The starting design is a 126-residue nanobody directed at a PepSY domain-containing protein from Methanothrix.

Starting design: QVQLVESGGGLVQAGGSLRLSCAASGRTDGILAMGWYRQAPGKQRELVAAIFNSGSTEYGDFVKGRFTISRGNAKNTVYLQMNSLSVEDTAVYYCAAQVRQPAPYSPAGFYYKTYWGQGTQVTVSS

Target: MDAKGAAMAAKKYFQDTKSIIKFIFETISVKRDGDNWEVICLVQDLFEDAGKEFKVIVDSEGAILDVERLSQIPC

This is the structural model for those sequences.
Amino acid sequence: MDAKGAAMAAKKYFQDTKSIIKFIFETISVKRDGDNWEVICLVQDLFEDAGKEFKVIVDSEGAILDVERLSQIPC
Amino acid sequence: QVQLVESGGGLVQAGGSLRLSCAASGRTDGILAMGWYRQAPGKQRELVAAIFNSGSTEYGDFVKGRFTISRGNAKNTVYLQMNSLSVEDTAVYYCAAQVRQPAPYSPAGFYYKTYWGQGTQVTVSS
């Protein structure tokens, strides 16, 4: 799996979780984390002012190992 | 700052049509999406339609193909064509624009702020 694949796996996690809610997904960074990938992203519901930042850990096969909410923008 | 002005609302009989317009002015170069929300008395606001810079569109489930959102030639104006109206479509319709804003000290460096118009009344009589 490459960095783009990891970002797409993170996006799919939010798509599956928010199935009826429309949202914006922005990849901020994707870095290797040992054998895994760390994806930092912004997730913001359409026409909502609050964006939420997440750290998502993706394994080499695209499985989501962890999802941590980092912050809400604006704070 | 972005300002939004709606027009085209009014009274219409069930089965009829209306076309809403919304013009954006001000700092419009960061607009990601424009669209429409509606709110009837005693109900929560609900998404009617949205159009993105890409041309992609989204509609609320209740629309069921009756409404069409489109963008004008200048791209700062959006239209909502509403057909086959029923009394359940009676509401105040608000134009919205979601605009990229700086967010220093965050990992993203930006987020999207929503600007709203004043609303235009649509009343459907039976």

Residues are numbered sequentially along each chain, not by an antibody scheme, and belong to the binder unless labelled as the target's. Every structure and effect on binding described here comes from computation rather than experiment.

The nanobody gathers A33, Y37, L47, A50 and A96 around target F47, a loop residue, while E58 in CDR2 forms a salt bridge with target K22. CDR3 hydrogen-bonds to the loop bearing target F47 and stretches across the neighbouring strands, covering target I24, E26, I28, L42 and I73. Each mutant is built on and compared with the template, the best design so far, which is initially the starting design.

## Mutant 1

Q98→A, S106→N and T114→W all fall in CDR3. Q98 and T114 hydrogen-bond to the backbone of target F47, and S106 touches target I73. According to the prediction, these replacements make the binder worse at holding the target. No reliable complex emerges, but alanine may be too short to fill the space beside the loop, or tryptophan too bulky.

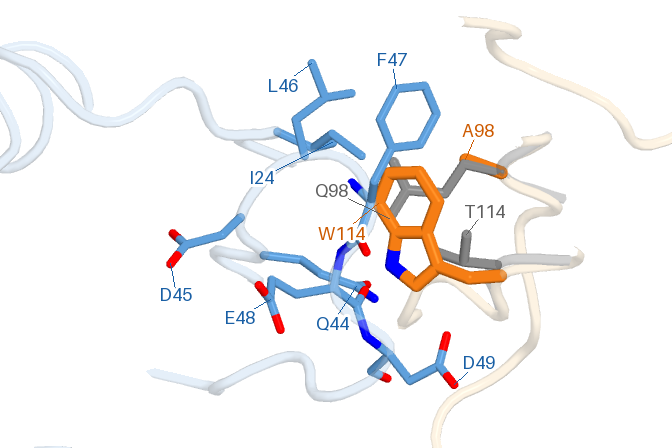
T114→W and Q98→A overlaid on the template's pose near target F47 and D49, with old side chains gray, new ones orange and target residues blue. These views use one predicted model apiece and draw its polar contacts as dashes; the text goes by what most predictions agree on, which may be fewer bonds.

## Mutant 2

Consider A97→G, Y111→L and T114→P. A97 grazes target F47, Y111 lies against target D49, I73 and P74, and T114 hydrogen-bonds to target D49. Relative to the template, predicted affinity is lowered. The new contacts are uncertain, although proline lacks both the amide hydrogen and the hydroxyl of threonine, a plausible cost.

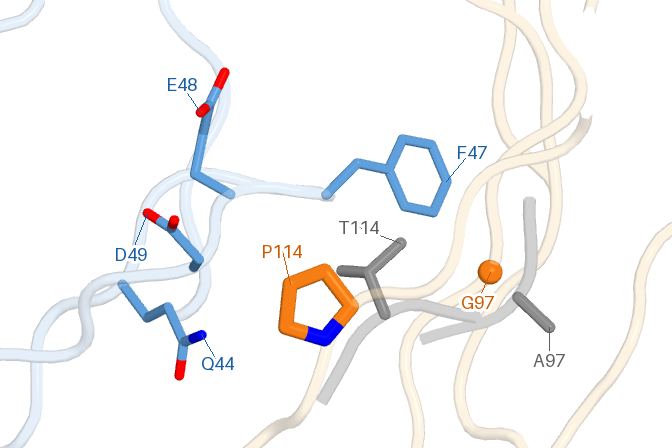
T114→P and A97→G beside target F47, E48 and D49.

## Mutant 3

A108 rests on target I28, and K113 only brushes target D49. When A108→S and K113→S are introduced into the template, modelled binding declines. The binder cannot be placed with confidence. A hydroxyl may suit the nonpolar contact poorly, or the positive charge may be missed near an acidic loop.

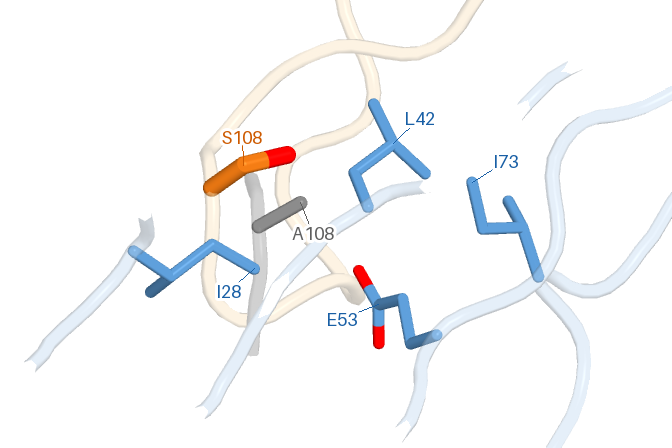
A108→S among target I28, L42, E53 and I73.

## Mutant 4

G35→A alters a glycine at the edge of target F47, and Y111→R replaces the ring lying on target I73 and P74. After these replacements, the binder is expected to lose affinity. Its position is unresolved, but flexible, charged arginine probably covers that nonpolar pair less well than a ring.

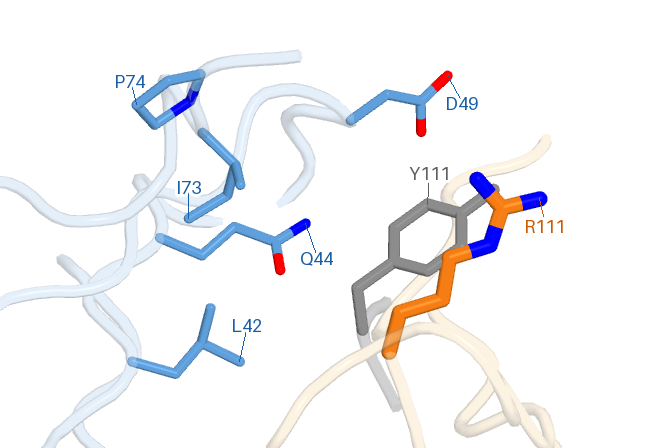
Y111→R near target D49, I73 and P74.

## Mutant 5

This mutant combines G35→M, P107→N and F110→K. G35 borders target F47, P107 touches target E53, and F110 covers target E26, I28 and L42. The variant shows reduced binding in the prediction, with no dependable geometry. Lysine may bring charge onto a largely hydrophobic patch, and methionine may crowd target F47.

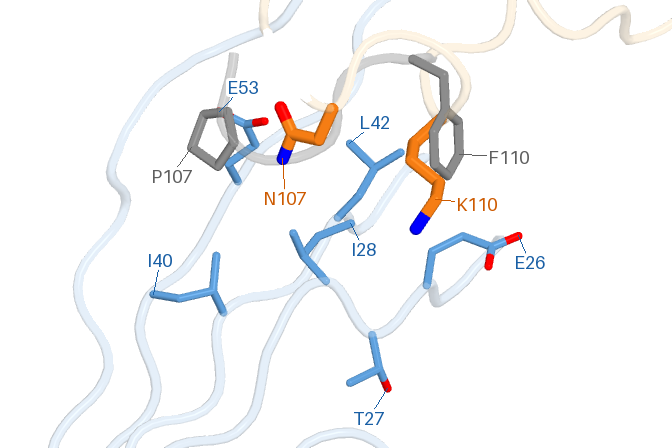
F110→K and P107→N overlaid on the template's pose near target E26, I28, L42 and E53.

## Mutant 6

L32→I and Q98→R change two neighbours of target I24, with Q98 also reaching target L46 and F47. By the prediction, the pair weakens the binder's hold. No trustworthy structure shows why, though this nonpolar recess may disfavor arginine's charge or isoleucine's branching near the backbone.

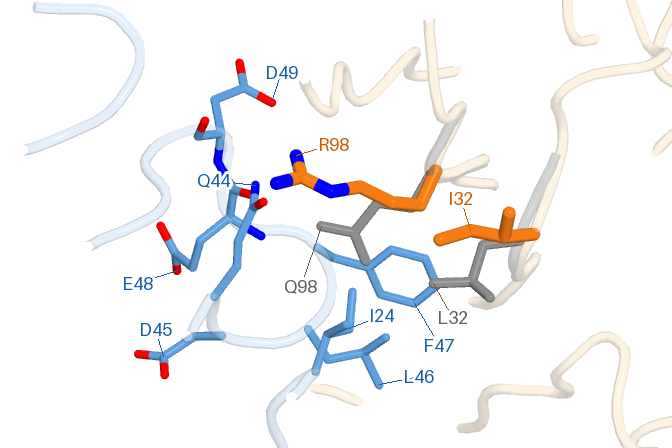
Q98→R and L32→I overlaid on the template's pose near target I24, L46 and F47.

## Mutant 7

Take L32→M with Y112→K. Both original residues touch target I24, and Y112 also hydrogen-bonds to target E26 and Q44. Computed affinity is lower than the template's, and the binding mode is unclear. Lysine could pair with target E26, but probably cannot reproduce the ring's packing.

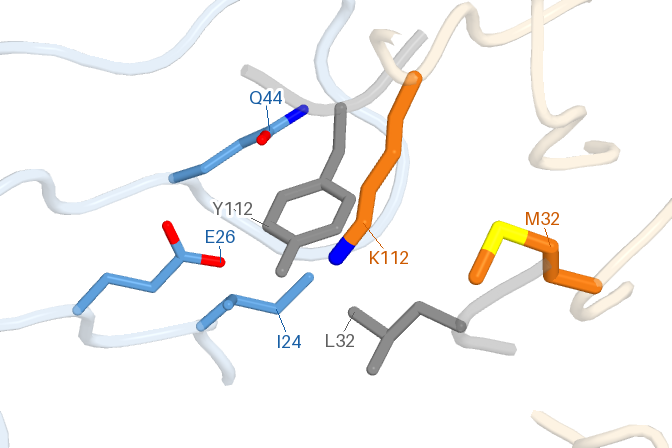
Y112→K and L32→M beside target I24, E26 and Q44.

## Mutant 8

E58 pairs with target K22, and Y111 lies on target D49, I73 and P74. When E58→Y and Y111→W are introduced, predicted binding improves greatly, and this mutant becomes the template.

Y58 still touches target K22, without the salt bridge. W111 keeps the partners tyrosine had, and K113 gains a salt bridge to target D49. The larger indole plausibly covers the nonpolar surface more fully, although neither replacement is tested alone.

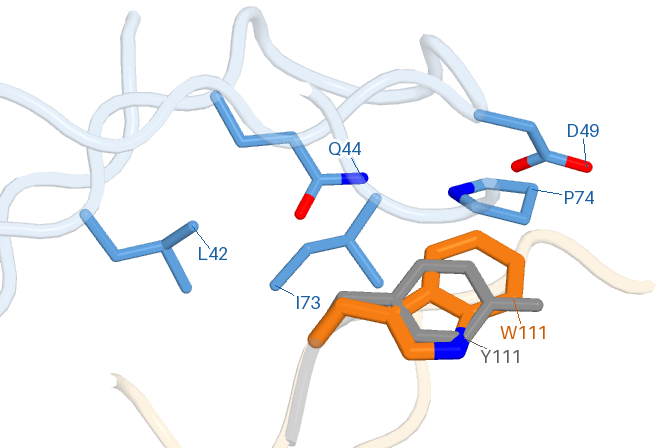
Y111→W near target D49, I73 and P74.

## Mutant 9

L32→V, Y58→D and K113→R alter contacts with target I24, K22 and D49, respectively. After these replacements, the binder is expected to show a large loss in affinity. No credible complex is available to explain it. Valine may fall short of target I24, or arginine may fit the salt bridge poorly.

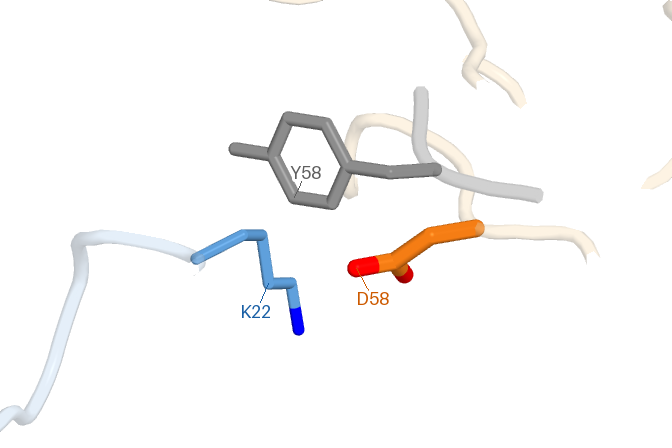
Y58→D beside target K22.

## Mutant 10

Y58→E, S106→P and P107→I change residues touching target K22, I73 and E53, respectively. The variant shows sharply reduced binding in the model and has no well-defined placement. Shifting the proline by one position may distort CDR3, but the three effects cannot be separated.

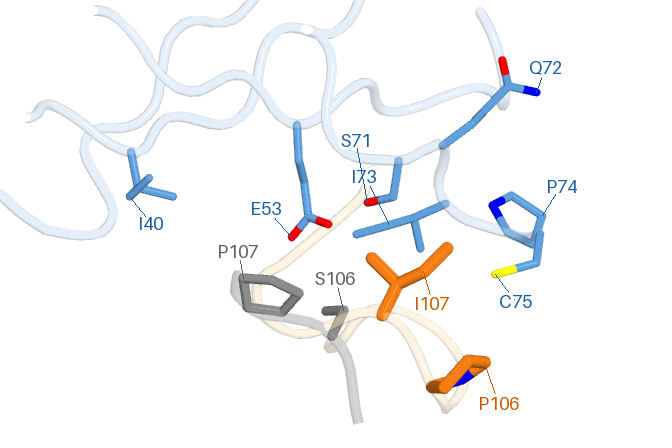
P107→I and S106→P overlaid on the template's pose near target E53, I73 and P74.

## Mutant 11

Y58→D changes the neighbour of target K22, while Q98→M removes an amide bonded to the backbone of target F47 and E48. According to the prediction, the binder is about as good at holding the target as before, so the template stays.

D58 still touches target K22. M98 loses the hydrogen bonds but nestles against target I24, Q44, L46 and F47, while A33 loses contact with target F47. Packing by a side chain of similar length may compensate for the missing bonds.

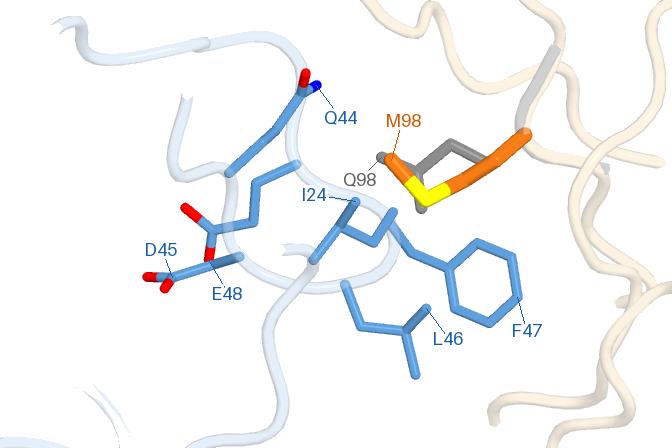
Q98→M among target I24, Q44, L46 and F47.

## Mutant 12

Consider T57→Y, Y112→H and T114→Y. T57 skims target K22, Y112 contacts target I24, E26 and L42, and T114 bonds to target F47 and D49. Relative to the template, predicted affinity is much lowered. The arrangement is uncertain, but histidine may cover the strands less well, and tyrosine may be too large for position 114.

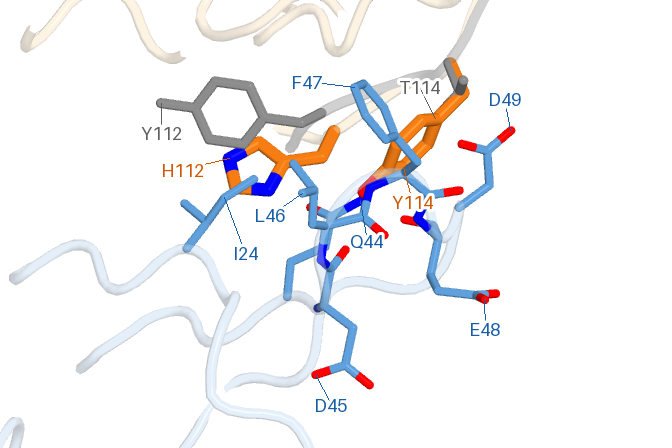
Y112→H and T114→Y overlaid on the template's pose near target I24, Q44, F47 and D49.

## Mutant 13

F110 and Y112 together cover target I24, E26, I28 and L42. When F110→H and Y112→V enter the template, computed binding declines steeply. No convincing complex forms, probably because smaller side chains leave the hydrophobic face of these strands exposed.

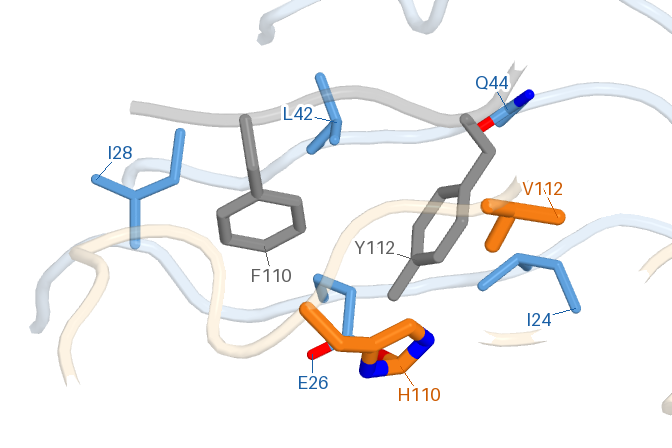
Y112→V and F110→H near target I24, E26, I28 and L42.

## Mutant 14

L32→V shortens the side chain on target I24, and G35→N adds one at the margin of target F47. After both, the binder is expected to lose much of its affinity. The contacts cannot be assigned, though position 32 may need leucine's reach, and position 35 may have little spare room.

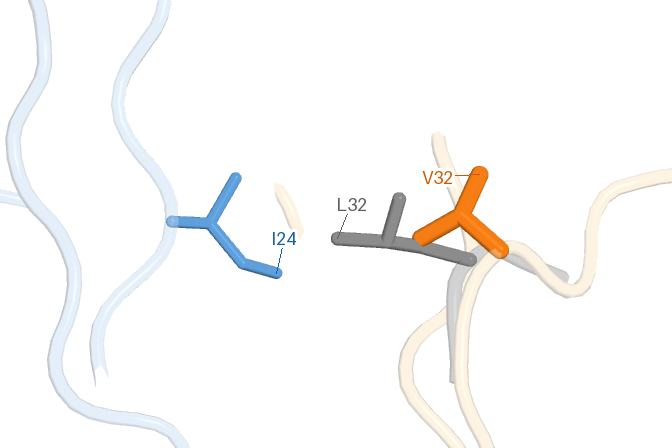
L32→V beside target I24.

## Mutant 15

L32→I and Y112→M replace two residues that meet target I24, the tyrosine also bonding to target E26. The variant shows greatly reduced predicted binding, without a reliable structure. Both new side chains are hydrophobic, which suggests that shape or the tyrosine hydroxyl matters too.

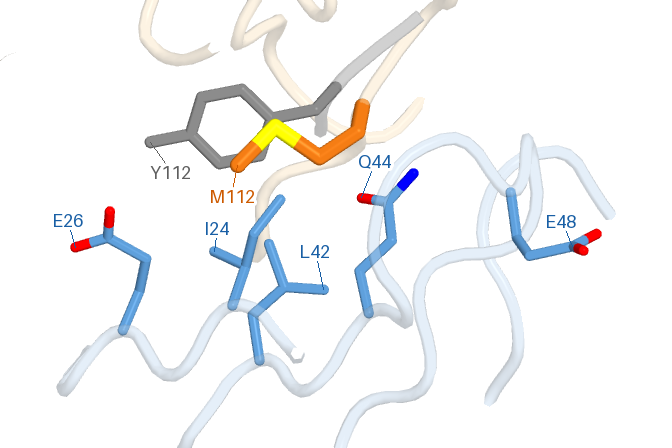
Y112→M overlaid on the template's pose near target I24, E26, L42 and Q44.

## Mutant 16

A33→T, S106→T and P107→I place β-branched residues at contacts with target F47, I73 and E53, respectively. According to the prediction, they make the binder better at holding the target, and all three pass into the template.

T33 reaches target L46 as well as F47, and T106 stays on target I73. I107 adds a backbone hydrogen bond to target E53, plausibly through the amide hydrogen that proline lacks, and Q98 gains one to the backbone of target D45. Fuller packing and these bonds probably share the credit.

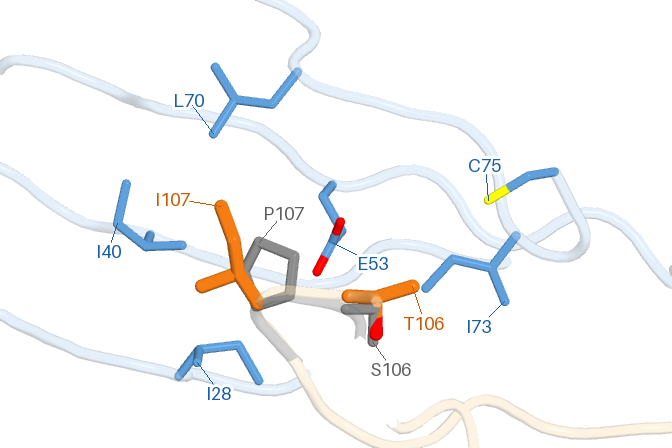
P107→I and S106→T near target E53, L70 and I73.

## Mutant 17

Take T33→L, T106→S and A108→H. T33 touches target L46 and F47, T106 touches target I73, and A108 sits on target I28 and L42. Modelled affinity falls far below the template's.

L33 and S106 keep the same partners, while H108 trades packing on target L42 for target E53. F110 loses target I28, and Q98 loses target D45 and L46. The larger residues at 108 and 33 may be displacing their neighbours.

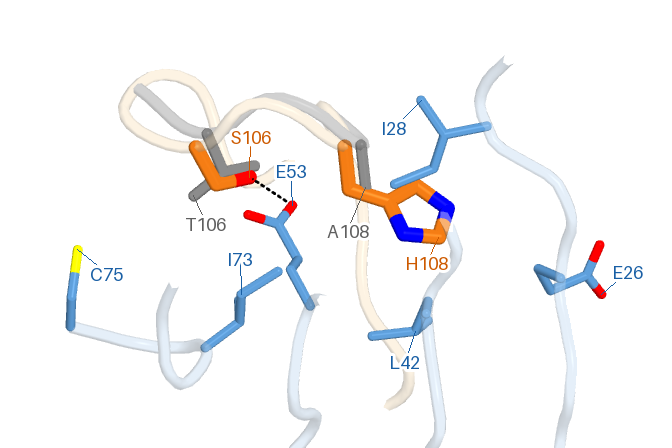
A108→H and T106→S near target I28, L42, E53 and I73.

## Mutant 18

T106 meets target I73, and F110 spans target E26, I28 and L42. When T106→V and F110→T are introduced, predicted binding declines sharply, leaving the binder's position in doubt. Valine is close to threonine in shape, so loss of the phenyl ring is the likelier cause.

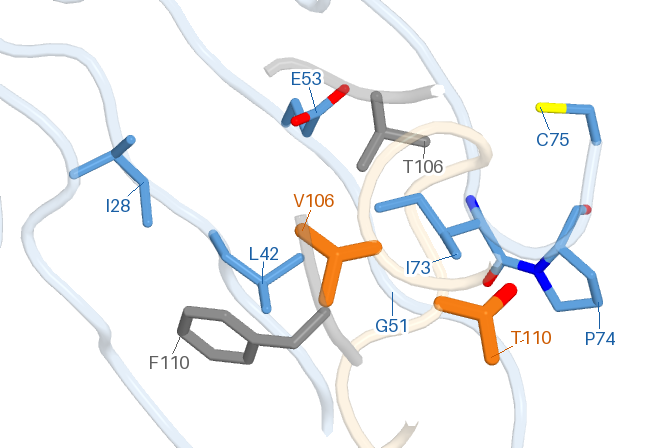
F110→T and T106→V overlaid on the template's pose near target I28, L42 and I73.

## Mutant 19

T33→V changes the residue against target L46 and F47, and Y58→E replaces a ring touching target I21 and K22. After these replacements, the binder is expected to gain affinity over the template, and both are kept.

V33 retains both contacts, E58 restores the salt bridge to target K22, and the binder's L47 now touches that lysine too. A methyl in place of a hydroxyl probably suits the nonpolar site, though the charge pair may also contribute.

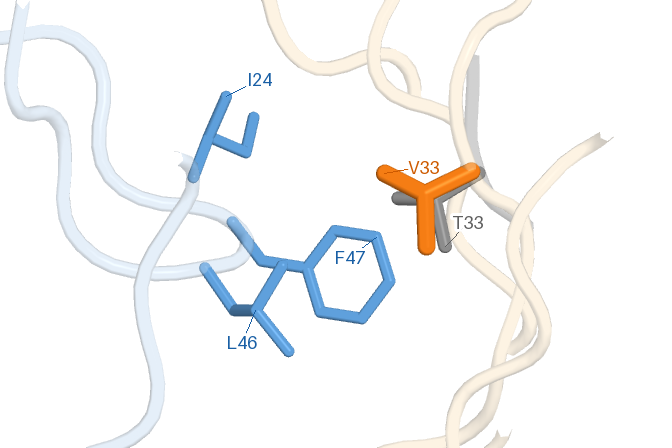
T33→V near target I24, L46 and F47.

## The resulting design

Mutant 19 is the best overall, with far stronger predicted binding than the starting design. It differs from the start by A33→V, S106→T, P107→I and Y111→W.

Final design: QVQLVESGGGLVQAGGSLRLSCAASGRTDGILVMGWYRQAPGKQRELVAAIFNSGSTEYGDFVKGRFTISRGNAKNTVYLQMNSLSVEDTAVYYCAAQVRQPAPYTIAGFWYKTYWGQGTQVTVSS

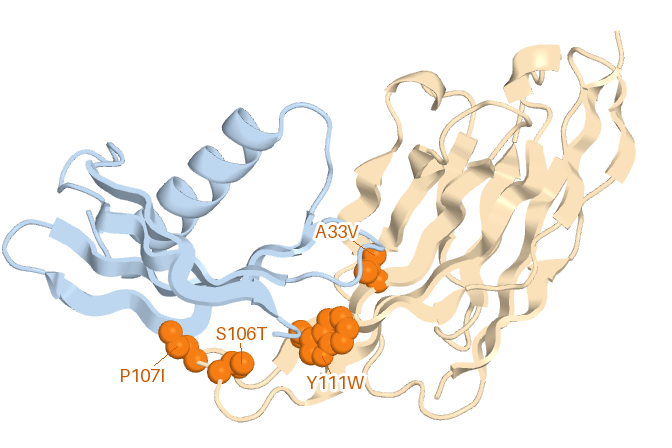
The whole final complex, with the target pale blue, the binder pale orange and side chains that differ from the start as orange spheres.

The predictions favor a binder that encloses target F47 snugly, using V33, Y37, L47, A50, A96 and W116, with leucine kept at 32 and glycine at 35. The same target loop is held by threonine at 114 and by a long, uncharged residue at 98, where glutamine supplies hydrogen bonds and methionine appears tolerable.

Across the target's strands, they favor three aromatic residues: F110 on target I28 and L42, W111 on target I73 and P74, and Y112 on target I24 and E26. Just ahead of these come threonine at 106, isoleucine at 107 with its backbone bonded to target E53, and a small alanine at 108. Position 58 is more permissive, with glutamate offering a salt bridge to target K22.

Because every replacement comes in combination, these individual preferences remain inferences. On that footing, the predictions disfavor smaller or charged residues at 110 to 112, charge or a short side chain at 98, added bulk at 35, 108 or 114, and proline at 106 or 114.